Side-chain substitutions in a minibinder for D-3-phosphoglycerate dehydrogenase

The surface we will be looking at is a largely nonpolar stretch of beta strands, bordered by loops and helices, on bacterial D-3-phosphoglycerate dehydrogenase. A minibinder of 74 residues covered it, mainly with its second strand and second helix.

Here is the target sequence: MVKVSLQKDKIKFLLLEGVHQSAVDNLKAAGYTNIEYHKSALSDEELKEAIKDARFVGIRSRTHLTEEIFAAAEKLVAVGCFCIGTNQVDLDAAAKRGIPVFNAPFSNTRSVAEMVLGQLLLLLRRIPEANMQAHRGIWEKQAKGCFEARGKRLGIVGYGHIGTQLGILAEGIGMNVFFYDIENKLPLGNATQVRSLTELLNMSDVVSLHVPETPSTKNMFAKEQFDRMKPGSIFINASRGTVVDIPSLAEALESKHLSGAAVDVFPSEPAANNDPNDPFISELIKFDNVILTPHIWGLD

And here is the starting binder: HKRRRLMKILITYRAGEFQAELVFAVEADDDDEDDVEAFFERIAKERKEEHGKEIVAFMFGDGSVEIEITVERL

The two are predicted to dock like this:
């Protein structure tokens, strides 16, 4: 009797950074049981040891696959990045070894766009303040400074995959959509491309950032940009923390020039959850009209 | 007098919303376009047969998603 089946229990999958449970369940349902699962990234030394016998490795954004790591990964066949980016992977090192590196470049696009839409609705109705007061037993009905989104101008900075989806969603609830991009882009729906960032800032009731992290976008929003935004307008950053000069944003909120903000990304983010030696620190913490979330809009 | 040359190729993997690209050099005779195309089809077939099911299981976990592999010269 001849056994010709591949030994699926010998094929090791190394799954890091808490790749979601369905990946584990799917592998088991297909007969692959040799799974090393970690909720966090590993240290370089731990990773180098764990990857030696792995045929497949699943990562997110915190695990870095360097030339040294690829050299140790003598059995590695493929990398799965369960996120939109591959910046954490030395693609040249992978390529010279014939190892494909998969990502899902658009899997988080809808999630970010939905979160931006939700945040702007909450901010237009001053929900962050009202929610905090009600939790403290303070009953303050207010209509002043609360607006429907219908008829408001949404200014999108960066009209890529997220920006285009946001524009379509915002138009669907009756907003007027304008965007600025360094490249000429085909508008979707009735969106209008404007010629300069200053023009966008001067006309928008809500401004949302969707630009990449580059040297040219570092501190793209500082005092001058916030000063050019309409008095009482709303600012949303779901792109990268380095795009915004936080002291300048704080100054604009302090003076009441901006009526509110939502920020999911920060120039300095804690490396781990609930580390008492590395707490979240920001000048924005004191503002009741600012929504602060720990880099979670992308679901990665 | 024929010479085999290093040819840079792009292998593109697509499976649902996931993708991968791989650029590397192979030795090939690039004098005949039909022979080059047949060579590319062979590379794609081998990559799909060797690991395609494990990649799909890794990324999706069901057999309904087909991996598509294409090869082209850079």
């Amino acid at each position: 009797m001849v056994k010709v089946s591949l030994q699926k229990d010998k094929i090791k999958f190394l799954l890091l950074e808490g790749v979601h449970q369905s990946a584990v369940d799917n592998l088991k349902a297909a007969g692959y049981t040799n799974i090393e699962y970690h909720k966090s990234a590993l240290s370089d030394e731990e990773l180098k040891e764990a990857i030696k016998d792995a045929r497949f490795v699943g990562i997110r954004s915190r695990t870095h696959l360097t030339e040294e790591i690829f050299a140790a990964a003598e059995k590695l066949v493929a990398v799965g990045c369960f996120c939109i980016g591959t910046n954490q992977v030395d693609l040249d090192a992978a390529a010279k070894r014939g190892i494909p590196v998969f990502n899902a470049p658009f899997s988080n696009t809808r999630s970010v766009a939905e979160m931006v839409l939700g945040q702007l609705l909450l901010l237009l109705r001053r929900i962050p303040e009202a929610n905090m007061q009600a939790h403290r037993g303070i009953w303050e009905k207010q209509a002043k400074g609360c607006f429907e989104a219908r008829g408001k101008r949404l200014g999108i900075v960066g009209y890529g995959h997220i920006g285009t989806q946001l524009g379509i969603l915002a138009e669907g609830i009756g907003m007027n959509v304008f965007f600025y991009d360094i490249e000429n882009k085909l508008p979707l729906g009735n969106a209008t491309q404007v010629r300069s960032l200053t023009e966008l800032l001067n006309m928008s009731d809500v401004v949302s950032l969707h630009v990449p992290e580059t040297p040219s976008t570092k501190n793209m929003f500082a005092k001058e940009q916030f000063d050019r935004m309409k008095p009482g307008s709303i600012f949303i950053n779901a792109s990268r923390g380095t795009v915004v000069d936080i002291p300048s944003l704080a100054e604009a909120l302090e003076s009441k020039h901006l009526s509110g903000a939502a920020v999911d990304v920060f120039p300095s983010e804690p490396a781990a959850n609930n580390d008492p030696n590395d707490p979240f620190i920001s000048e924005l913490i004191k503002f009741d009209n600012v929504i602060l979330t720990p880099h979670i809009w992308g679901l990665d | 007098h024929k010479r085999r040359r290093l040819m840079k190729i792009l292998i593109t993997y697509r499976a649902g919303e996931f993708q991968a690209e791989l650029v590397f050099a192979v030795e090939a005779d690039d004098d005949d376009e039909d022979d080059v195309e047949a060579f590319f089809e062979r590379i794609a077939k081998e990559r799909k047969e060797e690991h395609g099911k494990e990649i799909v299981a890794f990324m999706f976990g069901d057999g309904s998603v087909e991996i598509e592999i294409t090869v082209e010269r850079l």

Every structure and outcome I describe was computed, and none was confirmed by experiment. Each candidate was made from the best design so far, which I call the current lead, and compared with it.

The first candidate was Arg47→Asn, in the binder's second helix, and its predicted consequence for complex formation was a loss. Arginine had made a hydrogen bond to the backbone of target Gly98. Asparagine was probably too short to reach, but this candidate could not be placed reliably on the target, so its contacts remained unknown. The starting design stayed the lead.

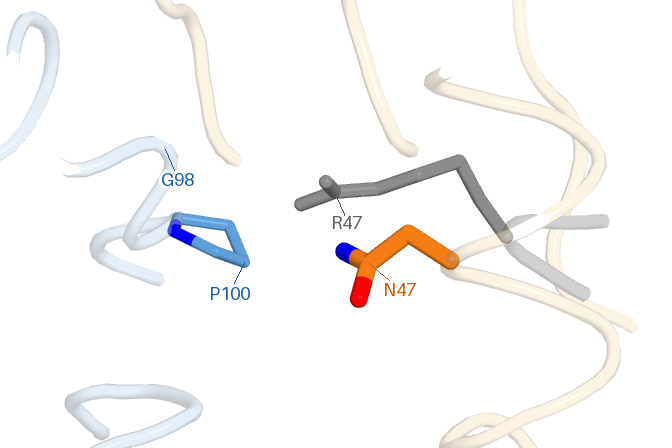
Arg47→Asn, with the old side chain in gray, the new one in orange, and target Gly98 and Pro100 in blue. Throughout, dashed lines are the polar contacts of just the one model drawn; the discussion ignores those that don't recur across predictions.

Were the binder to take on Gly61→Lys, in a loop, the expected result would be no real change in binding. Glycine had only grazed target Asn26, whereas lysine lay against target His20 and Ser22. That extra contact apparently counted for little, and glycine was retained.

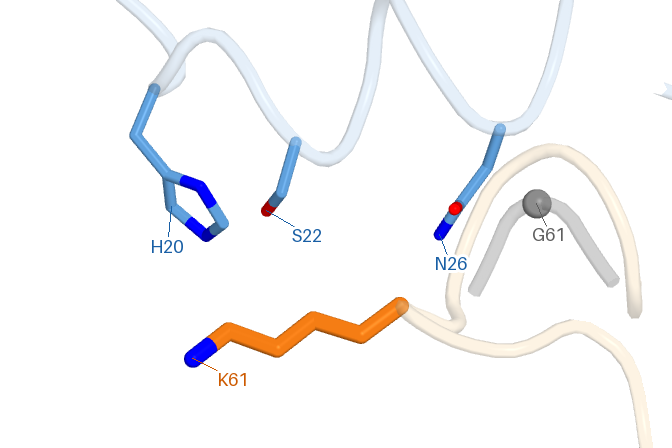
Gly61→Lys near target His20, Ser22 and Asn26, with the old binder laid onto the new pose.

Under Gln19→Met, in the second strand, modelled binding was essentially unaffected. Both residues rested on target Pro105 and made a backbone-to-backbone hydrogen bond with target Asn103. Such a bond uses no side-chain atoms, which may explain the tolerance. The lead kept its glutamine.

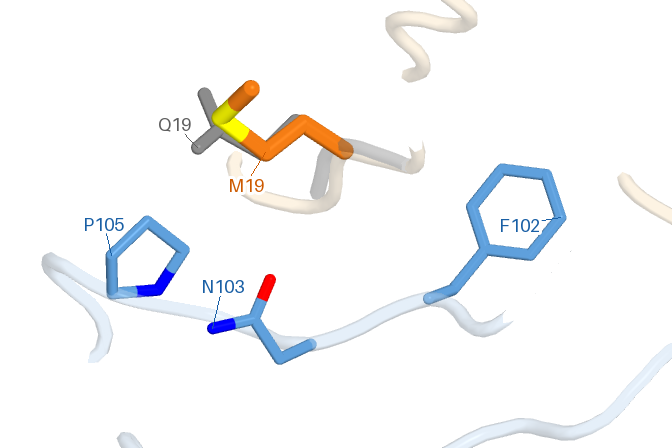
Gln19→Met beside target Phe102, Asn103 and Pro105.

Carrying Phe58→Val, in the second helix, the binder formed a predicted interaction that roughly matched the current lead's. The ring had lain among target Phe13, Leu15, Phe56, Val57, Gly58, Gly80 and Phe82. Valine kept the phenylalanines and added target Leu27, while binder Phe60 lost its backbone hydrogen bond to target Asn26. A smaller nonpolar group seemed sufficient, though it was not adopted.

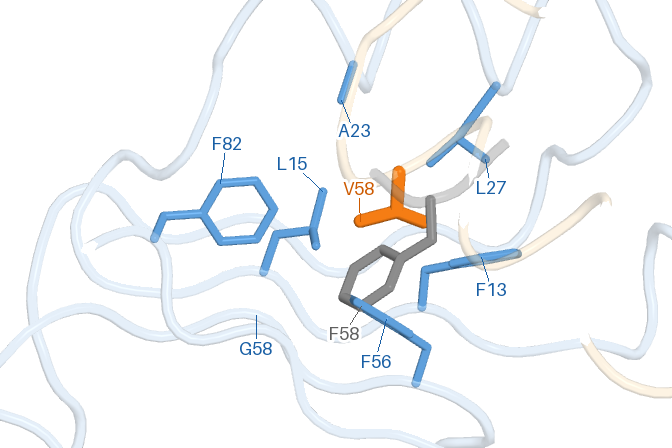
Phe58→Val among target Phe13, Leu15, Leu27, Phe56 and Phe82.

The Leu22→Ser variant, altered in the second strand, was predicted to bind less strongly. Leucine had nestled against target Ala95, Gly98 and Ile99. With serine, no trustworthy arrangement of the complex emerged, so I can only infer that a small polar group could not replace that nonpolar packing. Leucine stayed.

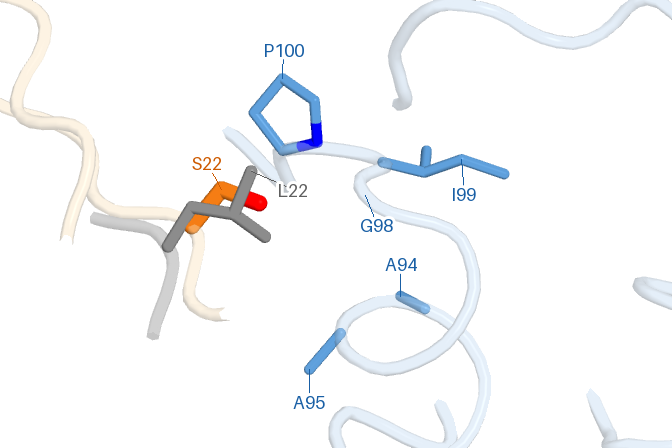
Leu22→Ser with target Ala95, Gly98, Ile99 and Pro100.

Next came Met59→Leu, in the second helix, and the computed consequence was a large gain in binding. Methionine had touched target Gly80 and Phe82, but leucine settled on target Phe102. Meanwhile binder Phe58 picked up target Val79, and binder Glu54 stopped packing against target Tyr32. Leucine is branched, less flexible and comfortable in a helix, so it may have fitted this aromatic surface more snugly. This candidate became the current lead.

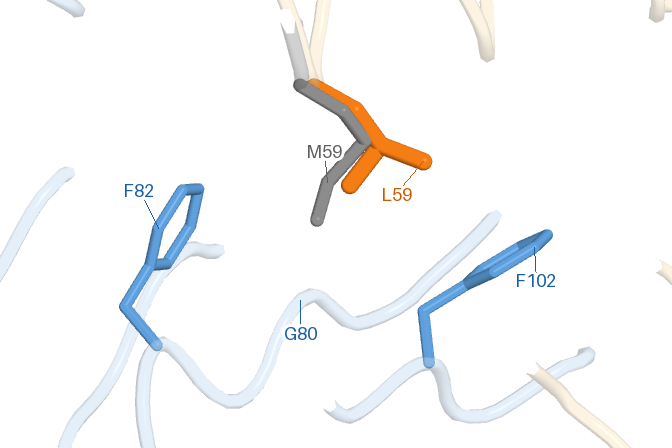
Met59→Leu with target Gly80, Phe82 and Phe102.

Were this lead to take on Phe24→Ile, in the second strand, the predicted result would be an improvement in binding. Phenylalanine had leaned on target Gly98, while isoleucine merely brushed that residue and target Ala95, and binder Leu22 lost a contact with target Pro100. The contacts did not explain the gain, although isoleucine's preference for strands might have contributed. The substitution was carried forward alongside Leu59.

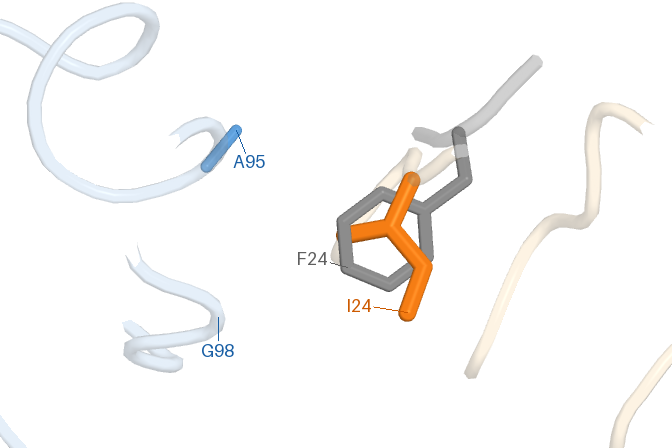
Phe24→Ile near target Ala95 and Gly98.

Under Leu59→Asp, modelled binding was far worse. The packing against target Phe102 gave way to a backbone hydrogen bond with target Asn26, and the binder moved on the surface. Binder Phe58 lost its hold on target His20 and Val79, while binder Phe60 met target Phe82. Burying a carboxylate where methionine and leucine had sat was probably too costly, and the lead kept leucine.

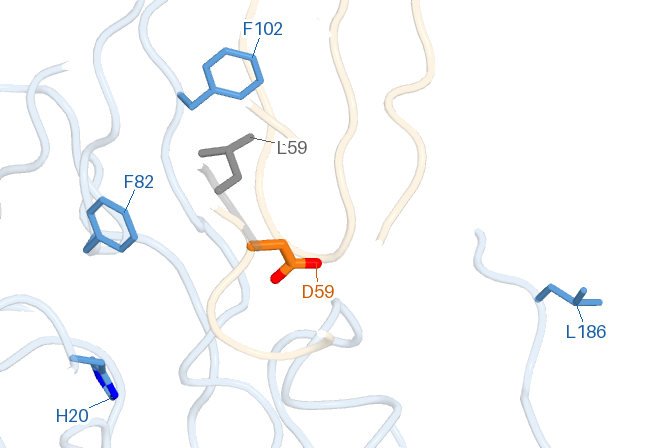
Leu59→Asp with target His20, Phe82, Phe102 and Leu186.

Carrying Val23→Pro, in the second strand, the binder was predicted to interact more strongly than the current lead. Valine had scarcely reached target Ala95, and proline packed against it. Proline often disrupts strands, but here its ring may have steadied a suitable backbone shape while adding nonpolar contact. It joined Ile24 and Leu59 in the lead.

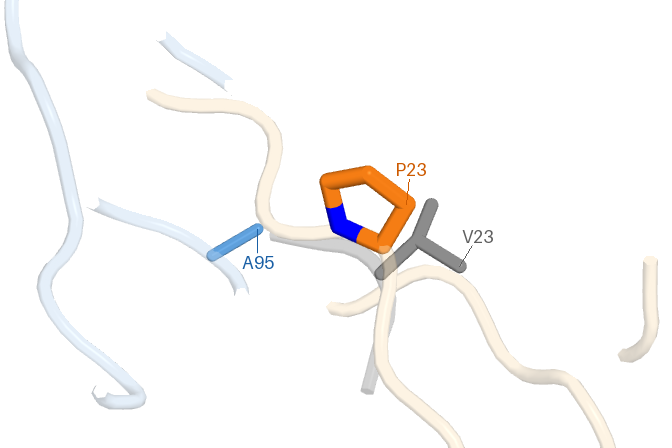
Val23→Pro beside target Ala95.

The Phe58→Leu variant was expected to bind about as strongly as that new lead. Leucine held on to target Phe13 and Phe56, but gave up the ring's wider contacts and the backbone hydrogen bond to target His20. Binder Glu54 gained packing and a hydrogen bond with target Tyr32, and binder Ile55 reached target Ala78, perhaps in compensation. The lead did not change.

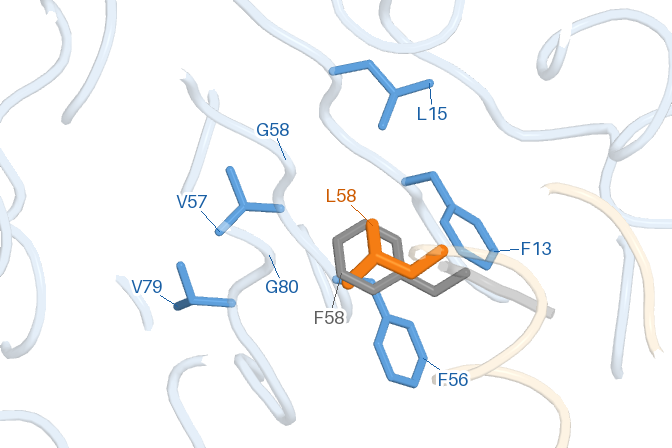
Phe58→Leu among target Phe13, Phe56, Val57, Val79 and Gly80.

For Glu17→Arg, in a binder loop, the predicted consequence was no appreciable difference in binding. Glutamate had skimmed target Asn103, Ala104 and Pro105, and arginine lay on target Ala104 and Ser107. Since the charge was reversed with so little effect, it probably mattered little here. Glutamate remained.

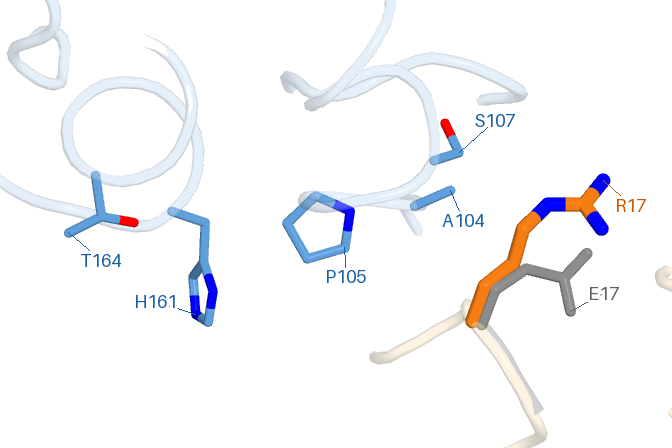
Glu17→Arg near target Ala104, Pro105 and Ser107.

Were the binder to take on Glu17→Tyr instead, computed binding would again be much the same. Like arginine, tyrosine replaced glutamate's glancing contacts with packing on target Ala104 and Ser107. This edge of the interface seemed indifferent to quite different chemistries, and the substitution was left behind.

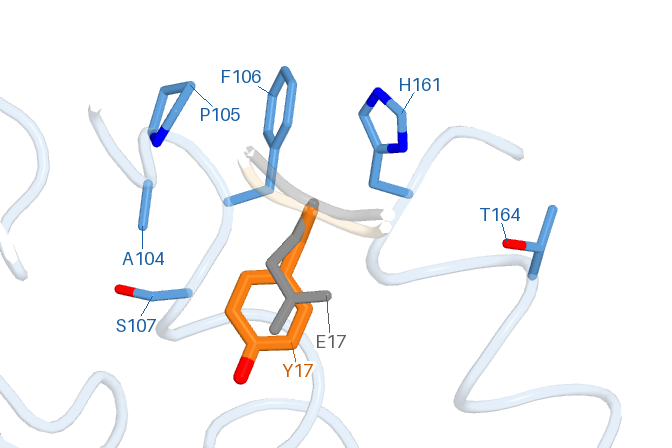
Glu17→Tyr near target Ala104, Pro105, Phe106 and Ser107.

Under Phe58→His, predicted binding was about unchanged. Histidine covered less of the surface than phenylalanine, keeping target Phe13, Phe56 and Val57, but it formed hydrogen bonds to the backbone of target Val57 and Gly80. Those bonds may have paid for placing a polar ring in nonpolar surroundings. The lead retained phenylalanine.

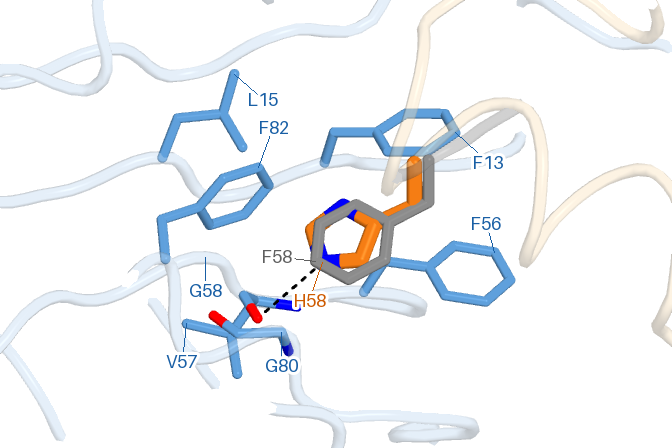
Phe58→His among target Phe13, Phe56, Val57 and Gly80.

Carrying Gly16→Ser, in a loop, the binder formed a modelled interaction on a par with the current lead's. Neither residue touched the target consistently. A salt bridge appeared elsewhere, between binder Glu50 and target Lys3, without evident benefit, and glycine stayed.

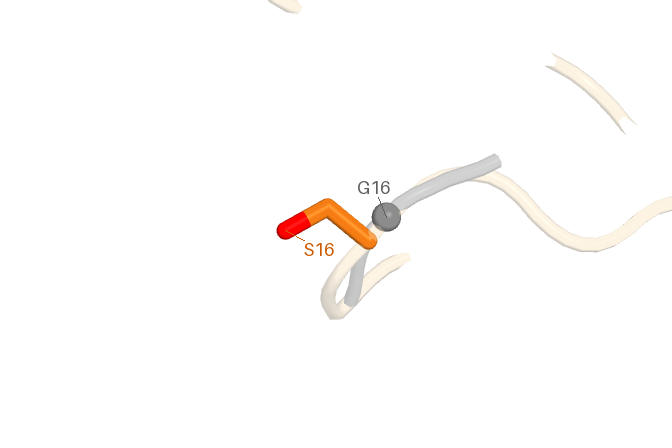
Gly16→Ser, with no target residue close enough to be drawn.

The Phe58→Lys variant was predicted to bind far less strongly. Lysine left the patch around target Phe13, Phe56 and Phe82 for target Asn26 and Ala30, making a backbone hydrogen bond to the asparagine. The binder changed position, and although its His51 and Ile55 found new contacts, its Glu54, Ile55 and Ala57 came away from target Phe56, Phe102 and Tyr32, respectively. Since valine, leucine and histidine had been tolerated, the likely difficulty was burying a charge. This candidate was dropped.

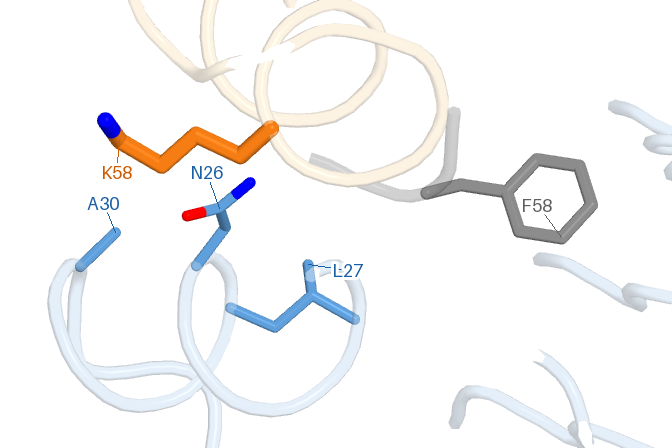
Phe58→Lys near target Asn26, Leu27 and Ala30, with the old binder laid onto the new pose.

The best design overall therefore combined Val23→Pro, Phe24→Ile and Met59→Leu. Its interface was modelled with confidence, and its predicted binding was far better than that of the start.

Here is its sequence: HKRRRLMKILITYRAGEFQAELPIAVEADDDDEDDVEAFFERIAKERKEEHGKEIVAFLFGDGSVEIEITVERL

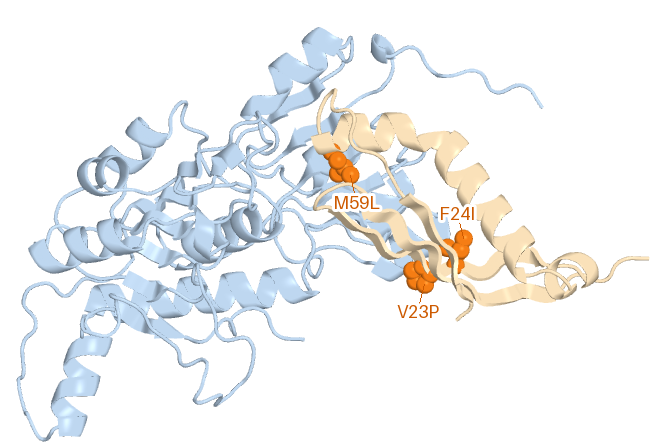
The whole final complex, with the target in pale blue, the binder in pale orange, and the side chains that differ from the start as orange spheres.

So what did this target want from a binder? Along the binder's second helix, the predictions favored uncharged side chains facing the target's phenylalanine-rich strands. Position 59 did best with leucine, against target Phe102, while position 58 accepted phenylalanine, leucine, valine or histidine against target Phe13 and Phe56. At position 47, arginine, which reached the backbone of target Gly98, was preferred to asparagine.

Along the binder's second strand, they favored leucine at 22, proline at 23 and isoleucine at 24, near target Ala95 and Gly98. Position 19 paired its backbone with target Asn103 using either side chain tried, and the substitutions at binder loop positions 16, 17 and 61 offered no advantage. The changes to avoid, by these predictions, were short polar residues at 22 and 47 and, above all, a charge facing the nonpolar surface, whether lysine at 58 or aspartate at 59.